# Mutations in a minibinder for a CopG family protein

The binder covered a largely helical, hydrophobic surface, edged with charged side chains, on a CopG family ribbon-helix-helix protein from a Chloroflexota bacterium. All structures and binding effects here were predicted by a model, and experiments might show otherwise.

Target sequence: MTQTRQQDVSDEGAGAEKRLPRSIRFSDREWARLETVAVMRGMTAGELVRAAVLAAVGEPSTTADPGRTLVPLIEQTFRYVHILATATRNRMQEEGRAEELEGLIRSARELQRELQKRPTD

Starting binder, with 70 residues and three helices: SDLVDVIERAGRRVIRAVRNNPEARRRAVRVVRRFHRRVQRAAESGGGDVSAEELLEFLRRFAEIANIVQ

Here is the predicted structure of the unmutated complex.
């Protein structure tokens, strides 16, 4: 016997799939951890769980854009890399490793050039 | 010019790709999960335990993501 869905759609945007409630059990400690991370990312714990699961299975999301949380994380990661690059440059200069530093910069520029090789550009 | 400038340009291109391409997002998630904690710890420790080769590997991984649109 086929059962008709009785829940209202909360989002009626064109092409949006209906989302049904699902239950997953978390301990209080696990949930508190999720809430802490979610607050830091400006989202609810439920949004965080959904985004993380969909990202893990490699599927496109029709909810709150995972890019909303991913872009700030990428930006933060590059800020750390910026700090590391500065520290590395300063250390090589202090140690008199100017030729090695120039080699590193040359290698990085070669990678940047490969990023700019486009069929259209 | 400076190593820092190259890193900043790569980051902008990756972010653009991630915003516009679901496959780029999936790959970026894996790279970020692998490298974010590593670079965070290294930066907090003063940067002595990250080599030039590791910085280049990070850039290479993200260059692949930026080009995945093609």
């Amino acid at each position: 016997m086929t059962q008709t869905r009785q829940q209202d759609v909360s989002d009626e945007g064109a092409g949006a799939e209906k989302r049904l409630p699902r239950s997953i059990r978390f301990s209080d400690r696990e949930w508190a951890r999720l809430e802490t991370v979610a607050v830091m990312r400006g989202m609810t714990a439920g949004e965080l769980v959904r985004a993380a699961v969909l990202a893990a299975v490699g599927e496109p999301s029709t909810t709150a854009d995972p890019g909303r949380t991913l872009v700030p994380l990428i930006e933060q990661t590059f800020r750390y890399v910026h700090i590391l690059a500065t520290a590395t440059r300063n250390r090589m200069q202090e140690e008199g490793r100017a030729e090695e530093l120039e080699g590193l910069i040359r290698s990085a520029r070669e990678l940047q050039r490969e990023l700019q090789k486009r069929p259209t550009d | 010019s400076d190593l820092v400038d190259v890193i900043e340009r790569a980051g902008r291109r990756v972010i653009r790709a991630v915003r516009n391409n679901p496959e780029a997002r999936r790959r970026a998630v894996r790279v970020v999960r692998r490298f974010h904690r590593r670079v965070q710890r290294a930066a907090e420790s003063g940067g002595g335990d990250v080599s030039a080769e590791e910085l280049l590997e990070f850039l290479r991984r993200f260059a692949e993501i930026a080009n995945i649109v093609q």

Each design was built on, and compared with, the best design so far. Residues belong to the binder unless labelled as the target's.

## Gln40 to Arg, Leu56 to Arg

Gln40 in helix 2 touched target Tyr80, while Leu56 in helix 3 lay against target Leu104, Ser107, Ala108 and Leu111. With both mutated to Arg, predicted affinity was about the same, and neither was kept. Arg40 still reached Tyr80. Arg56 lost Ala108 and Leu111 but hydrogen-bonded to Ser107, perhaps compensating.

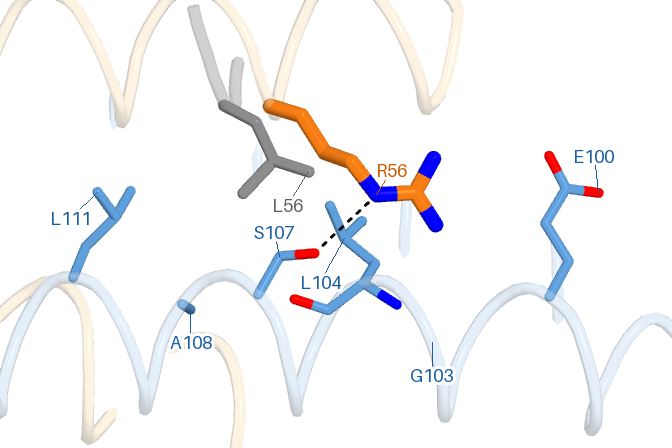
Leu56 to Arg near target Leu104, Ser107 and Leu111, with the old side chain gray, the new one orange and target residues blue. Dashes in these pictures mark polar contacts in a single prediction; the discussion ignores those that don't recur across predictions.

## Val32 to Leu, Gln40 to Glu, Phe58 to Leu

Val32 in helix 2 contacted target Leu73 and Ile74, Gln40 met target Tyr80, and Phe58 in helix 3 grazed target Val81. Changing them to Leu, Glu and Leu was expected to reduce affinity, and the set was dropped. The complex could not be modelled reliably, leaving the cause unknown.

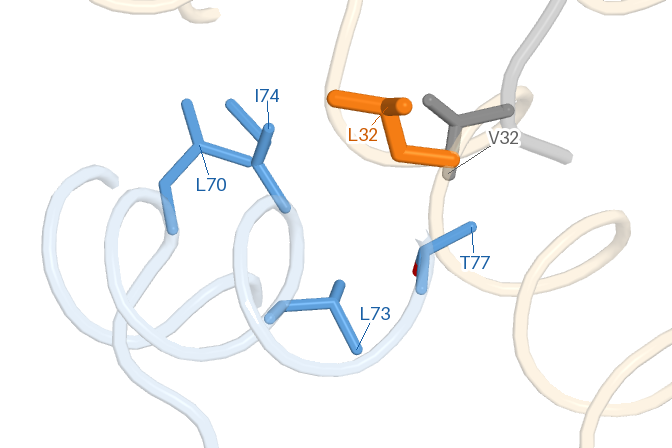
Val32 to Leu near target Leu73, Ile74 and Thr77.

## Val6 to Ile, Ile7 to Leu, Arg19 to Leu

In helix 1, Val6 touched target Ala108 and Gln112, Ile7 target Phe78 and Val81, and Arg19 target Val71. Substituting Ile, Leu and Leu left predicted affinity essentially unchanged, so the starting binder stood. The binder shifted: Ile6 added target Arg109, Leu7 traded Phe78 for target His82, and Leu19 added target Arg68. Losses at Leu3 and His36 may have offset these gains.

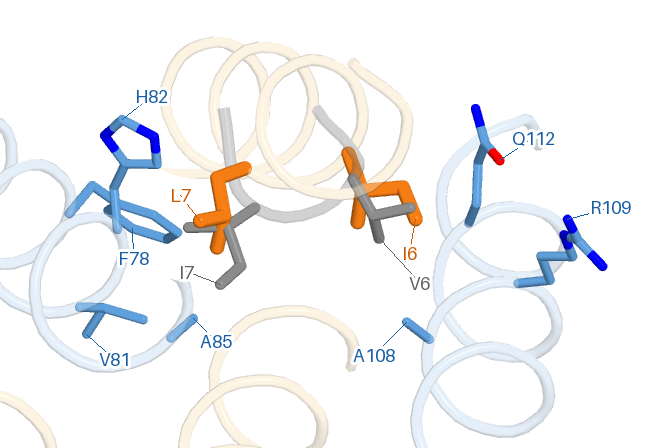
Val6 to Ile and Ile7 to Leu near target Phe78, Val81, His82 and Ala108.

## Gln40 to Asp, Asp49 to Pro

Asp replaced Gln40, the neighbor of target Tyr80, and Pro replaced Asp49, a loop residue without lasting target contact. Predicted affinity was higher, making this the best design so far. Neither new residue engaged the target, but the binder moved, bringing Ala10 and Val14 onto target Phe78 and Ile7 onto target His82. Proline may have stiffened the loop, although neither mutation was tested alone.

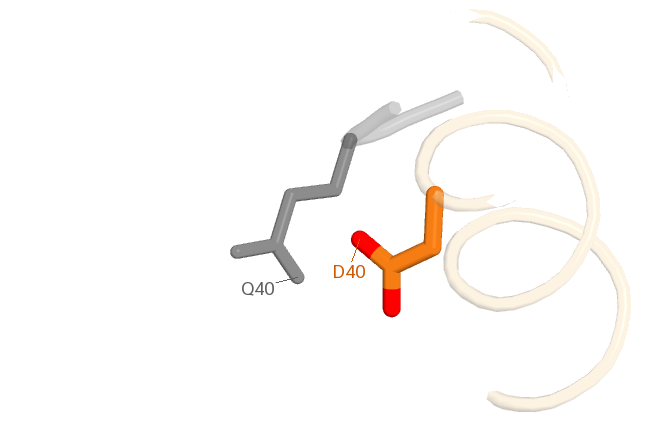
Gln40 to Asp, with the old binder overlaid on the new pose and no target residue close enough to draw.

## Arg19 to His, Ala43 to Ile

Arg19 rested on target Val71, whereas Ala43 in helix 2 now had no stable partner. Their mutation to His and Ile lowered predicted affinity and was discarded. His19 only brushed Val71, and Ile43 found no partner. Val14 also gave way to Ile7 at target Phe78, so helix 1 may have been less well seated.

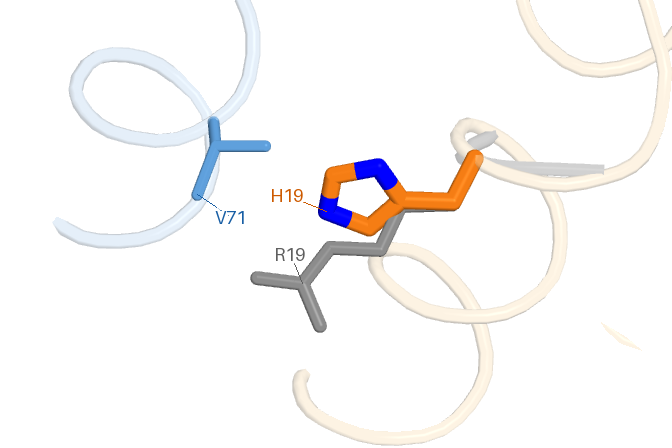
Arg19 to His beside target Val71, with the old binder overlaid on the new pose.

## Gly11 to Arg, Asp40 to Arg, Gln70 to Asn

Gly11 in helix 1 scarcely reached target Phe78, and neither Asp40 nor the terminal Gln70 made persistent contact. Replacing them with Arg, Arg and Asn was expected to enhance affinity, and all three were carried forward. Arg11 formed a salt bridge with target Glu75 and lay against Phe78, while the other two stayed unengaged. Arg11, which also suits a helix better than glycine, was the likeliest contributor, though it was not isolated.

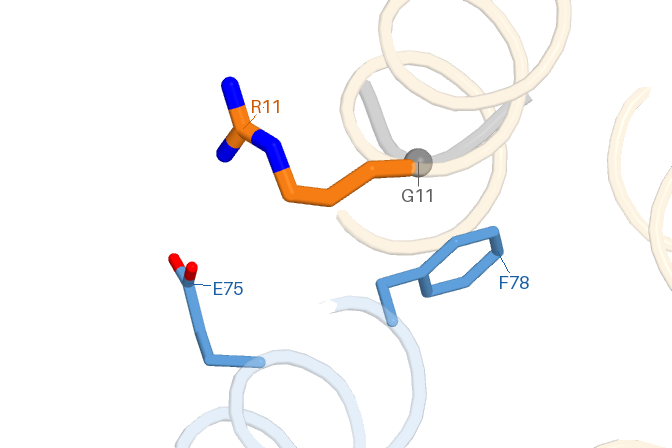
Gly11 to Arg beside target Glu75 and Phe78.

## Leu55 to Tyr

Leu55 in helix 3, which contacted target Leu84 and Ala85, was mutated to Tyr. Predicted affinity was much lower, and Leu was retained. Tyr55 kept both contacts and added target Thr88, so lost contacts did not explain the drop. Its hydroxyl may have been poorly accommodated in these largely nonpolar surroundings.

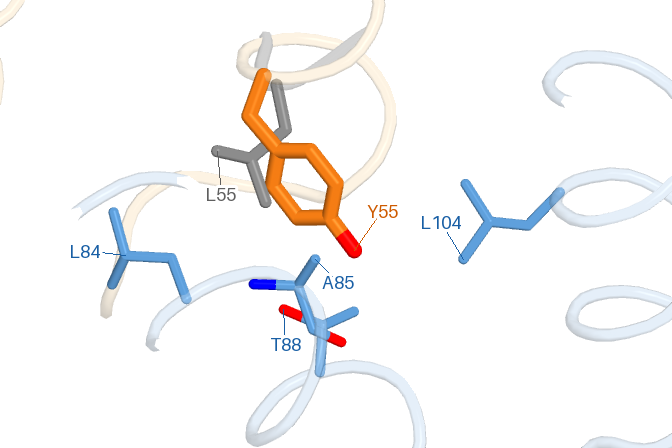
Leu55 to Tyr near target Leu84, Ala85 and Thr88, with the old binder overlaid on the new pose.

## Arg19 to Ala, Leu59 to Ala

Arg19 now only skimmed target Val71, and Leu59 in helix 3 sat against target Val81. Shortening both to Ala was expected to reduce affinity greatly, and neither mutation was adopted. Ala19 lost contact, Ala59 merely grazed target Ala108 and Gln112, and the binder shifted. Removing the leucine plausibly left a cavity in the hydrophobic interface.

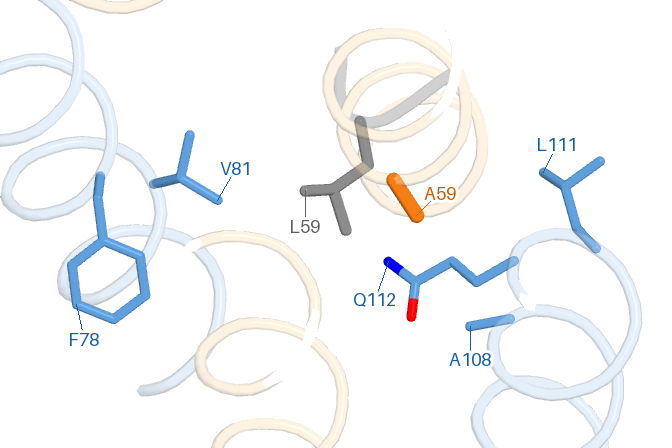
Leu59 to Ala near target Val81, Ala108 and Gln112.

## Ile7 to Leu, Phe62 to Tyr

Ile7 touched target Val81 and His82, and Phe62 in helix 3 touched target Thr77 and Phe78. With Leu and Tyr in their places, predicted affinity fell sharply, and the pair was rejected. Leu7 met Phe78 and Val81, while Tyr62 made only slight contact with Phe78 and target Ile74. Ala10 and Val14 left Phe78. Since Leu7 had been tolerated earlier, a poor fit of the larger, more polar Tyr seemed likelier.

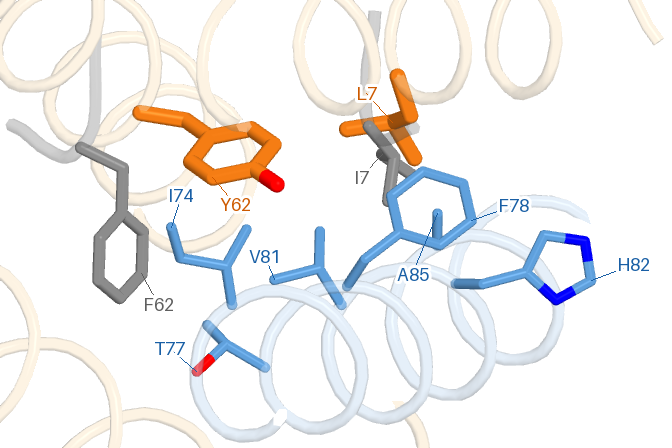
Ile7 to Leu and Phe62 to Tyr near target Thr77, Phe78 and Val81.

## Asp2 to Glu, His36 to Asn, Asn67 to Asp

Asp2 in helix 1 formed a salt bridge with target Arg109. His36 in helix 2 hydrogen-bonded to target Thr77 and touched target Tyr80, while Asn67 in helix 3 bonded to the backbone of target Glu114. Mutating them to Glu, Asn and Asp gave far lower predicted affinity, and none was kept. Glu2 preserved the salt bridge, but both hydrogen bonds disappeared, a probable cause. Asn is shorter than His, and Asp cannot donate to a backbone carbonyl.

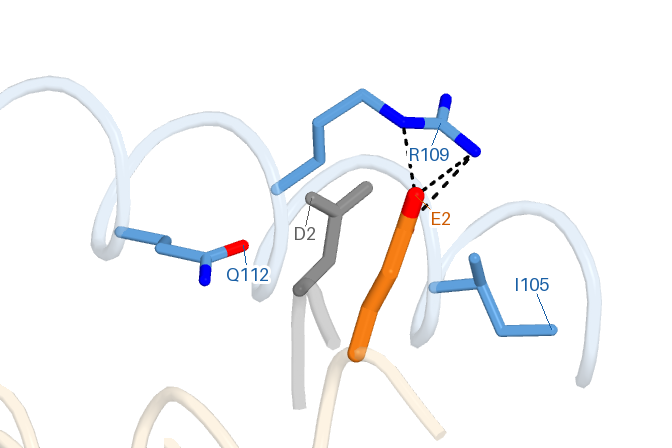
Asp2 to Glu near target Ile105, Arg109 and Gln112.

## Ala63 to Val

Ala63 in helix 3, which touched target Leu115, became Val. This mutation was expected to enhance affinity and entered the best design so far. Val63 reached target Leu111 and Glu114 as well as Leu115, and Leu3 gained contact with target Leu104 and Ala108. The extra methyl groups probably filled spare room beside the target's leucines.

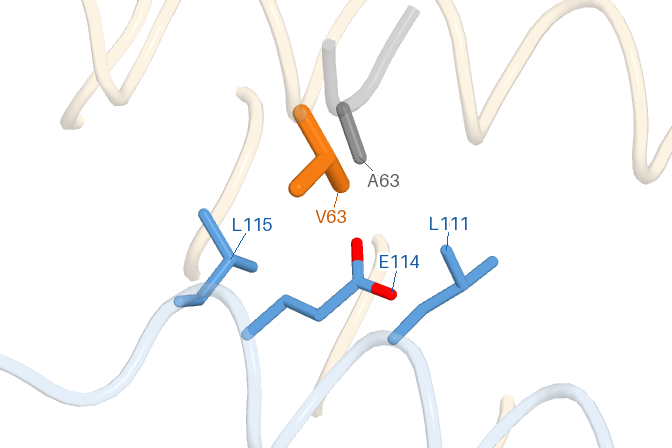
Ala63 to Val beside target Leu111, Glu114 and Leu115.

## Val32 to Met, Leu55 to Phe, Leu56 to Ile

Val32 now touched target Thr77, Leu55 target Leu84, and Leu56 target Leu104 and Ser107. Introducing Met, Phe and Ile made little difference to predicted affinity, so they were not retained. Met32 added target Leu73 and Ile74, Phe55 added target Val81, Ala85 and Leu104, and Ile56 kept the existing contacts. Wider contact brought no net benefit, but tolerance of Phe55 suggested that Tyr's hydroxyl, more than its ring, had been the problem.

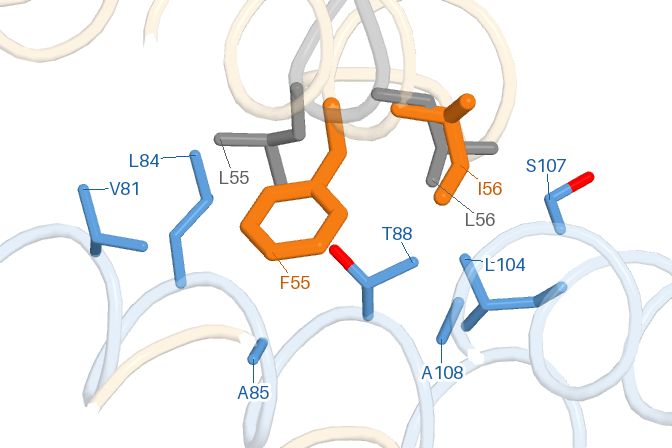
Leu55 to Phe and Leu56 to Ile near target Leu84, Ala85, Leu104 and Ser107.

## Arg11 to Glu, Ile15 to Glu, Arg25 to Gln

Arg11 paired with target Glu75, Ile15 in helix 1 touched target Val71 and Glu75, and Arg25 in helix 2 met target Leu70. After mutation to Glu, Glu and Gln, predicted affinity was far lower, and the set was abandoned. Both glutamates lay close to Glu75, Gln25 made only glancing contacts, and the binder moved. Replacing a salt bridge with charge repulsion was the likely cause.

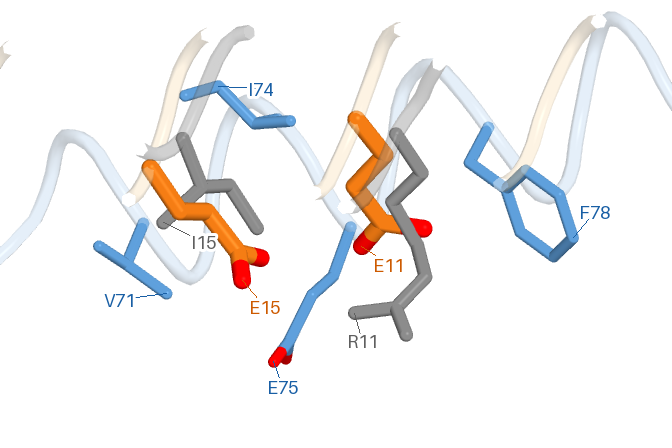
Arg11 to Glu and Ile15 to Glu near target Val71, Glu75 and Phe78.

## Ser51 to Thr

Ser51, a loop residue with no consistent target contact, was changed to Thr. Predicted affinity held about level, and Ser stayed. Thr51 was equally unengaged, which probably explained the lack of effect.

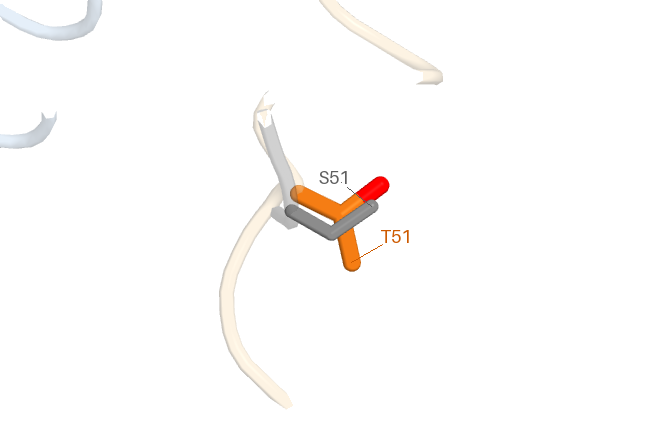
Ser51 to Thr, with no target residue close enough to draw.

## Asp2 to Glu, Arg13 to Phe, Phe62 to Trp

Asp2 paired with target Arg109, Arg13 in helix 1 hydrogen-bonded to the backbone of target Leu115, and Phe62 contacted target Thr77 and Phe78. Substituting Glu, Phe and Trp was expected to reduce affinity substantially, and all were discarded. Glu2 kept the salt bridge, Phe13 touched Leu115 without a hydrogen bond, and Trp62 added target Ile74. The missing bond or crowding by Trp could have been responsible.

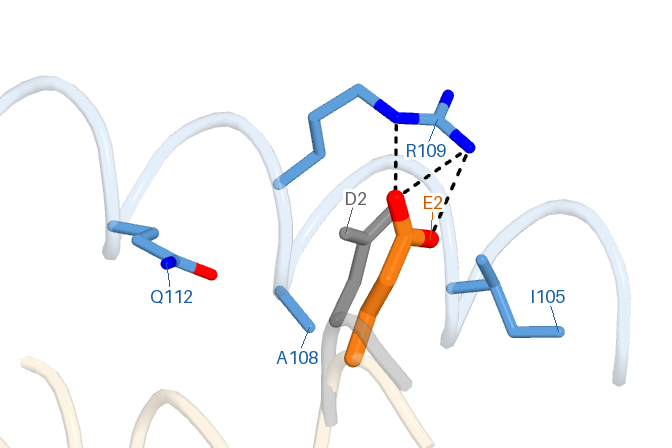
Asp2 to Glu beside target Ile105, Ala108 and Arg109.

## Ile15 to Pro, Val18 to Ala

In helix 1, Ile15 contacted target Val71 and Glu75, and Val18 contacted target Leu70 and Ile74. Mutation to Pro and Ala caused a large fall in predicted affinity, and neither was kept. The new residues only brushed Val71 and Leu70, respectively, and the binder shifted. Proline probably distorted the helix, while Ala offered less hydrophobic surface.

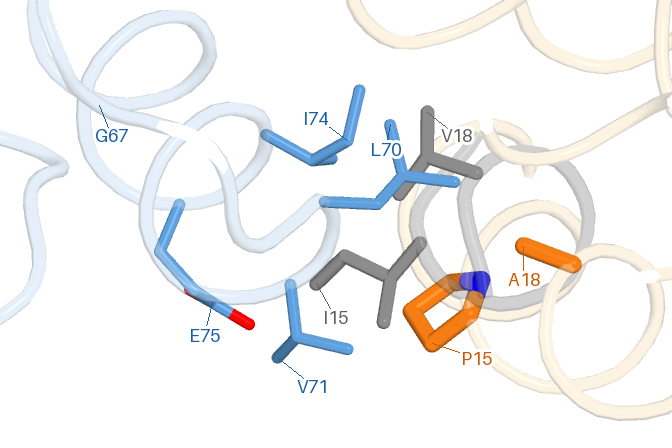
Ile15 to Pro and Val18 to Ala near target Leu70, Val71 and Ile74.

## The resulting binder

The best design overall was the one that introduced Val63, and it also carried Arg11, Arg40, Pro49 and Asn70. Its predicted affinity was much higher than that of the starting binder, and its interface was modelled with confidence.

Final sequence: SDLVDVIERARRRVIRAVRNNPEARRRAVRVVRRFHRRVRRAAESGGGPVSAEELLEFLRRFVEIANIVN

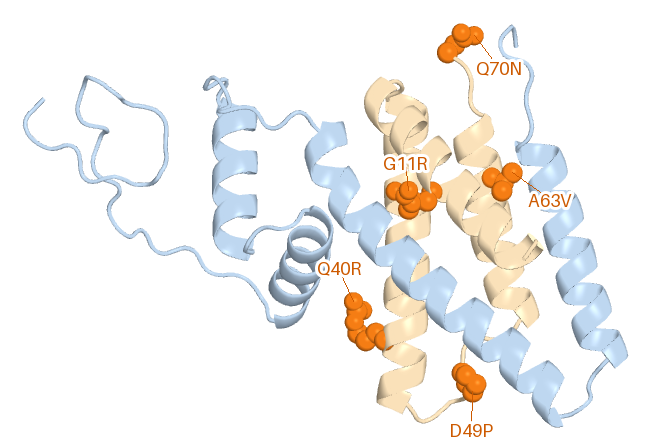
The final complex, with the target pale blue, the binder pale orange and side chains that differ from the start as orange spheres.

## What the predictions favor for this target

The predictions favored a well-fitted hydrophobic center. Ile7, Ala10, Val14, Phe35 and Phe62 covered the target surface around Phe78 and Val81, while Ile15 and Val18 covered its Leu70, Val71 and Ile74. Leu55 met target Leu84, and Leu59 and Val63 met target Leu111, with Val at 63 the only gain traced to a single mutation.

Around this center, the favored design placed Arg11 opposite target Glu75 and an acidic residue at position 2 opposite target Arg109. It kept hydrogen bonds from His36 to target Thr77, and from Arg13 and Asn67 to the target backbone.

The predictions argued most directly against Tyr at 55. From combined mutations, and so less certainly, they also disfavored acidic residues at 11 and 15, proline within helix 1, Ala at 18 or 59, rings larger than Phe at 62, and removal of those hydrogen bonds.